Biochemist: A histidine on a helix, with an arginine one turn along, marks this site on an ATPase from Burkholderiaceae.

The target sequence: MRRKLHEPTVCPGCGAVFSAGRWQWIARPDGARERQCGACRRSAEKMPAGYLHIDGPFAAEHWTELLQLLRSREEQARTAHPMQRIMSIDTDGGATVITTTDVHLARNLGSALKSAYRGSLDLKYSPDAQLVRAHWRR

The starting minibinder: QNKSLDELAKEFQEKMKEAKKERDFAKLRKILKDFKKELLAQFGNRFDKDEYEFLSFFANQDDDEEDFEDFDWETEEDVVMKYMRRIQ

Predicted structure:
Amino acid sequence: MRRKLHEPTVCPGCGAVFSAGRWQWIARPDGARERQCGACRRSAEKMPAGYLHIDGPFAAEHWTELLQLLRSREEQARTAHPMQRIMSIDTDGGATVITTTDVHLARNLGSALKSAYRGSLDLKYSPDAQLVRAHWRR
Amino acid sequence: QNKSLDELAKEFQEKMKEAKKERDFAKLRKILKDFKKELLAQFGNRFDKDEYEFLSFFANQDDDEEDFEDFDWETEEDVVMKYMRRIQ
């Protein structure tokens, strides 16, 4: 039998509140229990749910512009869905790997790049590991 | 099983509305999973590769192993509705 998370519960690391079946950015309710949320746990344990690989000459040349788009989309996602966060951004030799706490964010960031700048986007799903790898190249 | 896409979408939306009203969030997960499976079974050839793999990935997650606290039914409903509307 699967355990149901108590409502309300607050994450002591980030302040997100689990209520009405979802994590939200609301004020801590009276009687809230404390439990680390999945996003903070993944960040602390370095266990990404999503990967976004970015490379190619266009990406290297226009990285600052691409990063602005990615940060803007993360902010929109995180506001509405507290568990969707970027964990790390590592750039080496014109290639970048972004990790996320949530599979949807990695996919959505890759899709945003494809929509704004075209290029190629490949998505690979690993159900057993519950991972998504997005690879955008231009 | 030759339901139209509009009929399937209407049934899905009614089930989601009822489950939200009841605050039965485990039921929301099952409704979403079943709808993704039905979309793949009846309309799978209309989805592109990335859409098909997305629907398949989330339709086939193990219910016994999924952490309920990480389930984002709002995001999954939005994506599923987006994909369904694209193929209408």

How do they meet?

Structural biologist: The binder's third helix lies against target His104, Arg107 and the strand bearing Tyr125, while its acidic fourth helix faces an arginine-rich patch. All structures and binding outcomes here come from computation, not measurement. Our reference is the best design so far, initially the starting one.

Biochemist: What happens with proline in place of binder Glu76, which grazes target His104?

Structural biologist: Predicted affinity falls sharply, and no reliable pose emerges. Proline lacks a backbone amide hydrogen and probably disrupts the binder's fifth helix.

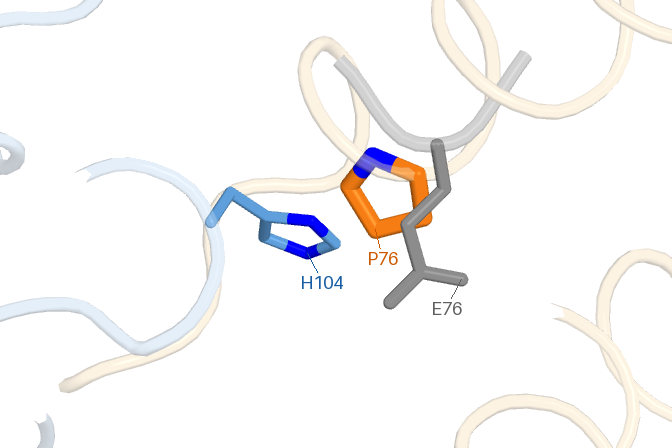
Proline in place of Glu76 near His104, with old side chains gray, new ones orange and target residues blue. In every panel, a dashed line is a polar contact in that particular model; the discussion ignores those that don't recur across predictions.

Biochemist: And glycine in place of Phe57, with leucine in place of Asp64? The ring rests against target Tyr125, Ser126, Pro127, Gln130 and Val132; the aspartate brushes Arg2.

Structural biologist: That mutant underperforms in silico, with no dependable placement. Losing the ring is a plausible cause, though the mutations aren't separated.

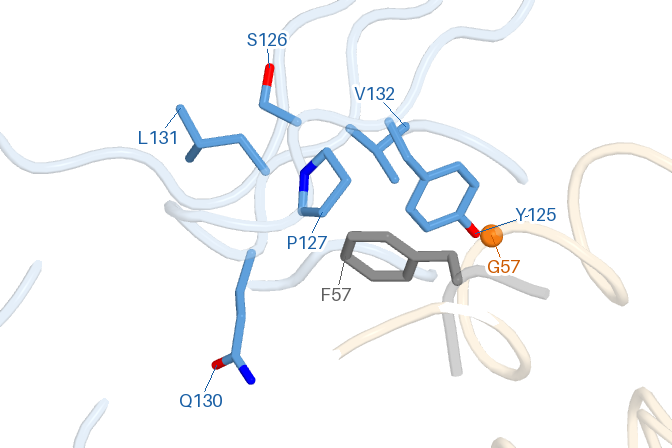
Glycine in place of Phe57, beside target Tyr125, Pro127 and Val132.

Biochemist: What about just glutamate in place of Phe57, on that same patch?

Structural biologist: Computed binding goes down, and the pose is again uncertain. This largely nonpolar surface seems to suit a broad ring better than a carboxylate that needs water.

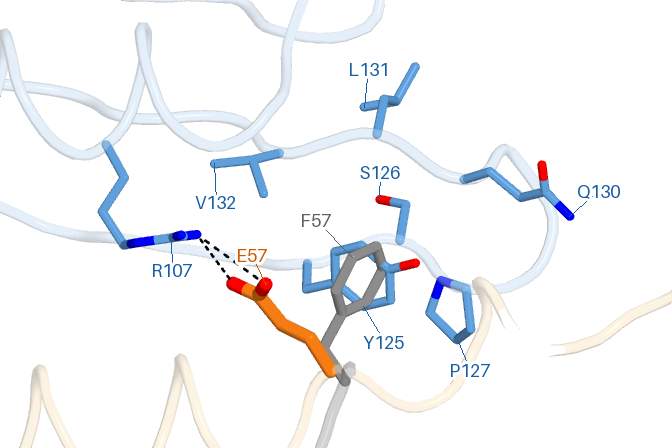
Glutamate in place of Phe57, among target Arg107, Tyr125 and Pro127.

Biochemist: Take arginine in place of Glu66, with histidine in place of Asp72. The glutamate skims target Arg2, the aspartate His81 and Gln84.

Structural biologist: The pair is predicted to bind worse. His72 meets target Met83 and hydrogen-bonds to Asp102, but Arg66 only grazes Gln130, and binder Asp63 loses its backbone bond to Arg2. Removing negative charge near a basic surface may be the cost.

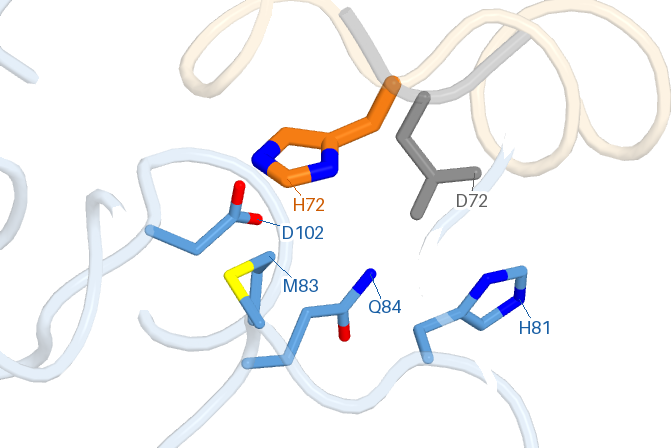
Histidine in place of Asp72, with target His81, Met83, Gln84 and Asp102.

Biochemist: How about glutamate in place of Lys49, plus tyrosine in place of Phe54? The lysine hardly reaches target Asp122; the ring lies against His104, Arg107 and Tyr125.

Structural biologist: Predicted affinity holds about level, so neither is kept. Tyr54 hydrogen-bonds to His104, while Glu49 finds no lasting partner and binder Glu69 loses its salt bridge to target Arg41. Gains and losses may cancel.

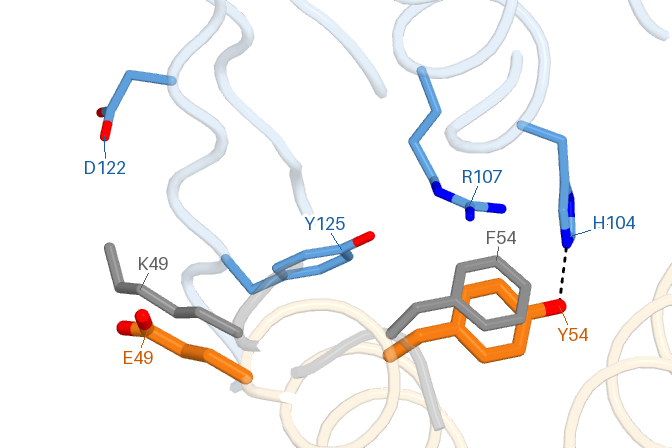
Tyrosine in place of Phe54 and glutamate in place of Lys49, with target His104, Arg107, Asp122 and Tyr125.

Biochemist: Binder Arg29 sits near the like-charged target Arg2. What does leucine in place of Arg29 do?

Structural biologist: Computed binding hardly moves. Leucine makes no persistent contact, and the repulsion it removes is probably minor.

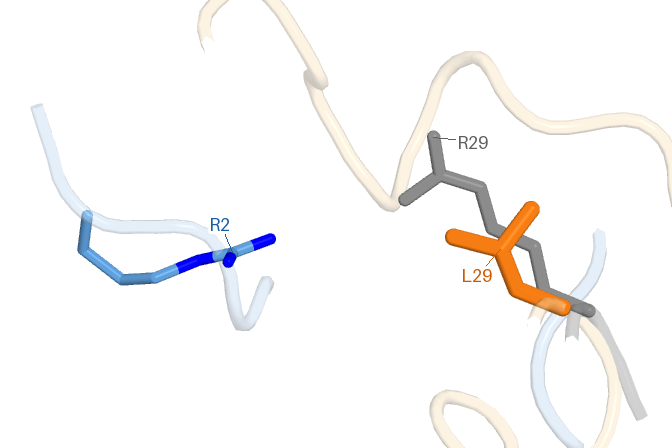
Leucine in place of Arg29, with target Arg2.

Biochemist: And tyrosine in place of Phe54 alone, against target His104, Arg107 and Tyr125?

Structural biologist: The modelled interaction gets stronger, and this becomes the reference. The ring still lies on His104 and Arg107, and the hydrogen bond to His104 likely helps. By inference, Glu49 offsets that benefit in the double mutant.

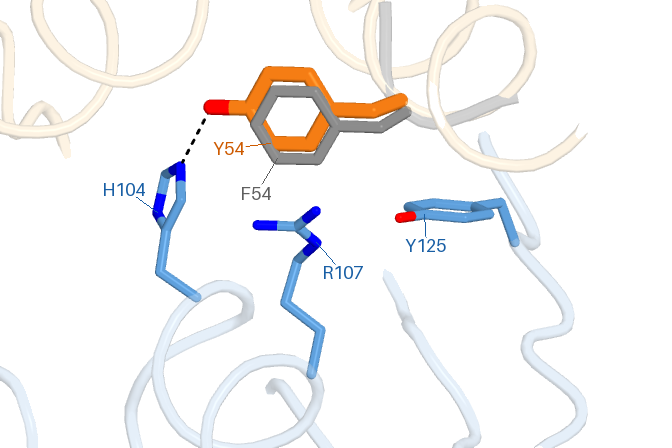
Tyrosine in place of Phe54, with target His104, Arg107 and Tyr125.

Biochemist: What of serine in place of Thr75, which hydrogen-bonds to target His81 and Gln84 and touches His104?

Structural biologist: It underperforms the reference in silico. Serine keeps those contacts, so they don't explain the loss. Perhaps threonine's methyl group gives a snugger fit.

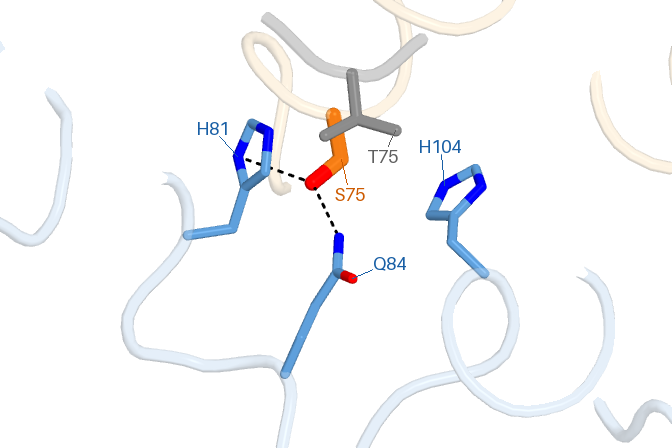
Serine in place of Thr75, with target His81, Gln84 and His104.

Biochemist: Then threonine in place of Asp62, a loop residue just brushing target Gln130?

Structural biologist: There's little change in predicted affinity. Threonine makes the same glancing contact, suggesting a peripheral position.

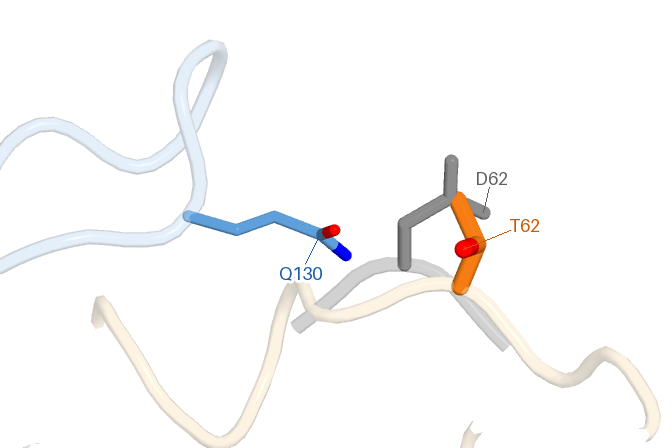
Threonine in place of Asp62, near target Gln130.

Biochemist: And serine in place of Asp64, a loop residue with no stable partner in this reference?

Structural biologist: The modelled interaction stays much the same, and the mutation is dropped. Serine also stays clear of the target.

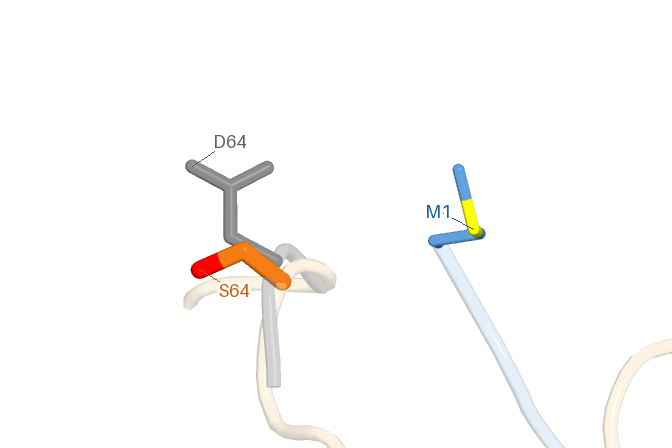
Serine in place of Asp64, with target Met1.

Biochemist: Binder Asp70, in the fourth helix, forms salt bridges with target Arg41 and Arg42. What about glutamate in place of Asp70?

Structural biologist: Predicted affinity falls. Both bridges survive and glutamate reaches target Gly38, though binder Phe57 slips off Leu131. The local contacts offer no clear explanation.

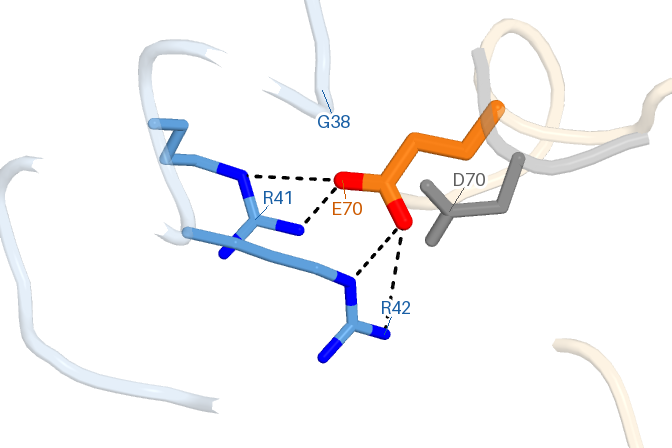
Glutamate in place of Asp70, with target Gly38, Arg41 and Arg42.

Biochemist: And phenylalanine in place of Asp70, beside those same arginines?

Structural biologist: Computed binding goes up, giving a new reference. The ring nestles among target Gly38, Ala39, Arg42, Met83, Thr101 and Asp102. The pose shifts: binder Glu69 hydrogen-bonds to target Trp23 and the Gly38 backbone, while Tyr54 leaves His104. Burying a ring here apparently outweighs exposed salt bridges.

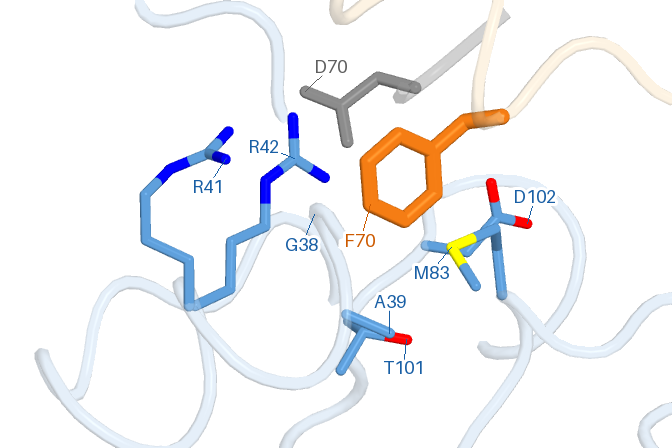
Phenylalanine in place of Asp70, among target Gly38, Ala39, Arg42, Met83 and Thr101.

Biochemist: Consider methionine in place of Phe25, with phenylalanine in place of Thr75. The ring covers target Ala20, Gly21 and Arg22; the threonine now touches His104.

Structural biologist: This mutant is predicted to bind worse. Met25 only skims target Phe18 and Gly21. Phe75 contacts His81 and His104, but binder Phe57 loses part of its patch. Either lost coverage or added bulk could be responsible.

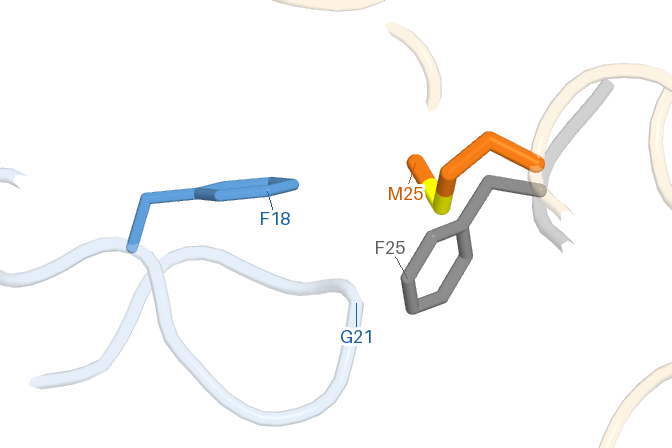
Methionine in place of Phe25, near target Phe18 and Gly21, with the old binder overlaid on the new pose.

Biochemist: What about glutamine in place of Tyr54, with tyrosine in place of Phe58? The former rests on target Arg107 and Tyr125, the latter on Val103 and His104.

Structural biologist: The modelled interaction gets much weaker. Gln54 hydrogen-bonds to Arg107 and Tyr58 to His104, yet binder Asp72 loses target His81 and Gln84. Burying polar groups may cost more than their bonds repay, though neither mutation can be blamed alone.

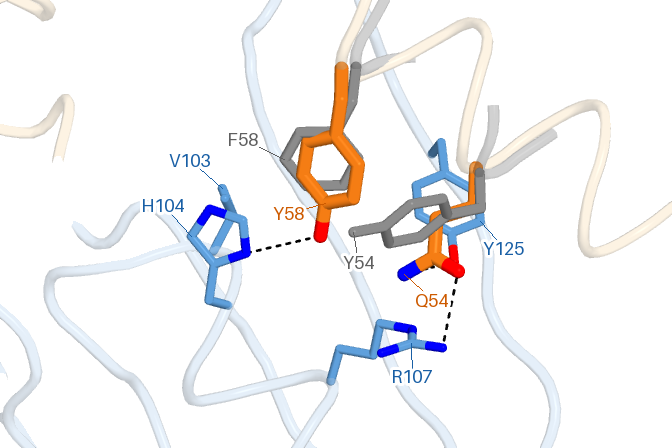
Glutamine in place of Tyr54 and tyrosine in place of Phe58, with target Val103, His104, Arg107 and Tyr125.

Biochemist: And leucine in place of Val79, which sits against target Arg107 from the fifth helix?

Structural biologist: Computed binding goes down steeply. Leucine leaves Arg107 and merely brushes His104, while binder Glu69 loses its packing against target Leu5 and Trp23. The longer side chain may not fit, nudging the binder out of position.

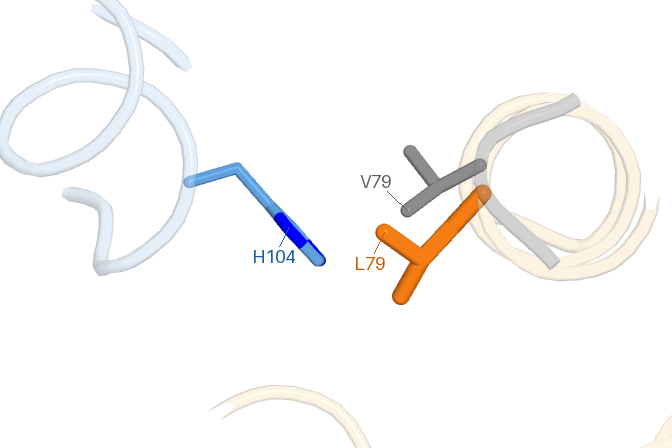
Leucine in place of Val79, near target His104, with the old binder overlaid on the new pose.

Biochemist: One turn along, binder Tyr83 hydrogen-bonds to target Arg107. How does isoleucine in place of Tyr83 fare?

Structural biologist: It underperforms in silico. Isoleucine makes no lasting contact, and binder Val79 also comes off Arg107. Tyrosine's reach and hydroxyl probably help hold this helix against the target.

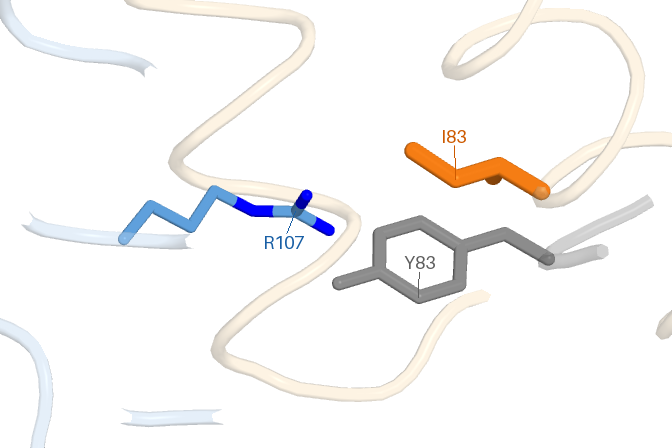
Isoleucine in place of Tyr83, with target Arg107.

Biochemist: What of leucine in place of Glu66, which now forms salt bridges with target Arg41 and Arg42?

Structural biologist: Predicted affinity falls a long way. Leucine settles against target Arg2 instead, and binder Phe57 loses Val103 and Leu131. Glu66 seems to supply the countercharge once provided by Asp70, which leucine cannot do.

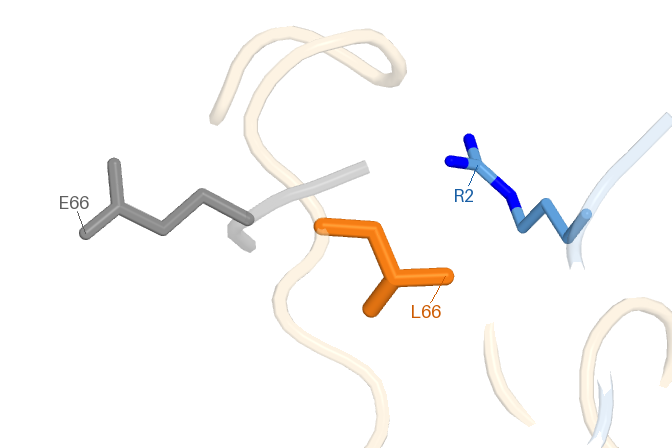
Leucine in place of Glu66, near target Arg2, with the old binder overlaid on the new pose.

Biochemist: And glutamate in place of Asp50, with alanine in place of Trp73? The aspartate grazes target Leu123 and Tyr125; the tryptophan now scarcely reaches Arg22.

Structural biologist: The mutant outperforms the reference in silico and replaces it. Glu50 lies against Leu123, while Ala73 has no steady partner. Extra reach or shedding an underused ring could help; the credit can't be divided.

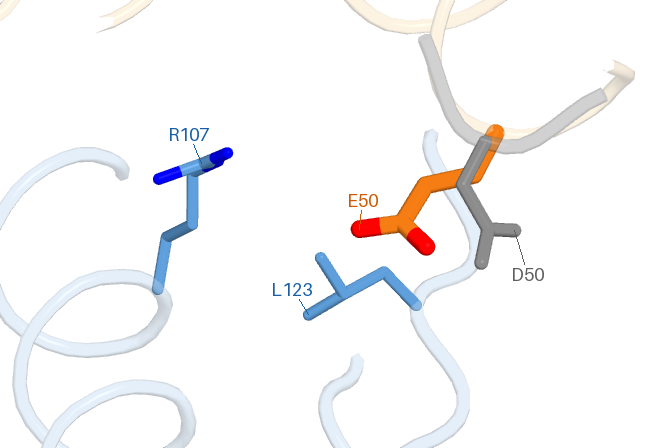
Glutamate in place of Asp50, with target Arg107 and Leu123.

Biochemist: Which design comes out best overall?

Structural biologist: That one, carrying Glu50, Tyr54, Phe70 and Ala73. It is predicted to bind far better than the starting design, with a confidently modelled interface.

Its sequence: QNKSLDELAKEFQEKMKEAKKERDFAKLRKILKDFKKELLAQFGNRFDKEEYEYLSFFANQDDDEEDFEFFDAETEEDVVMKYMRRIQ

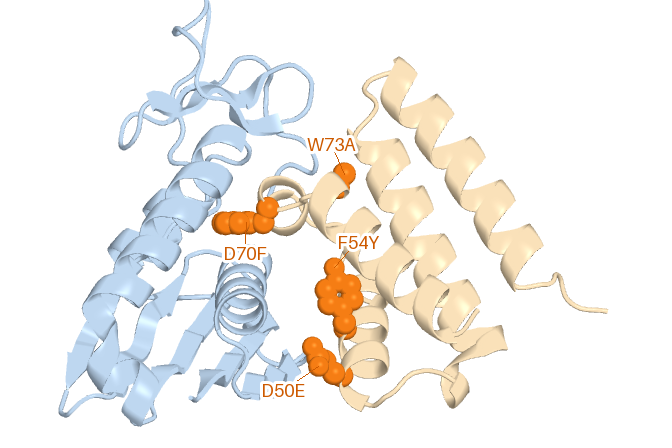
The final complex, target pale blue and binder pale orange, with side chains that differ from the start as orange spheres.

Biochemist: So what does this target want from a binder?

Structural biologist: The predictions favor aromatic rings along the binder's third helix: Tyr54 against target Arg107 and Tyr125, and Phe57 across the Tyr125 to Leu131 patch, with Phe58 beside Val103 and His104. They also favor phenylalanine at binder position 70, between target Gly38 and Met83, supported by Glu66 facing Arg41 and Arg42 and by Glu69 bonding to Trp23. In the binder's fifth helix, they prefer threonine at 75, compact valine at 79 and a hydrogen-bonding tyrosine at 83, the last two meeting target Arg107.

Binder positions 29, 62 and 64 tolerate the single mutations tried. The predictions argue against proline at 76, stripping the ring from 57, enlarging 79 or removing the charge at 66. Extra hydrogen bonds alone don't guarantee better computed binding.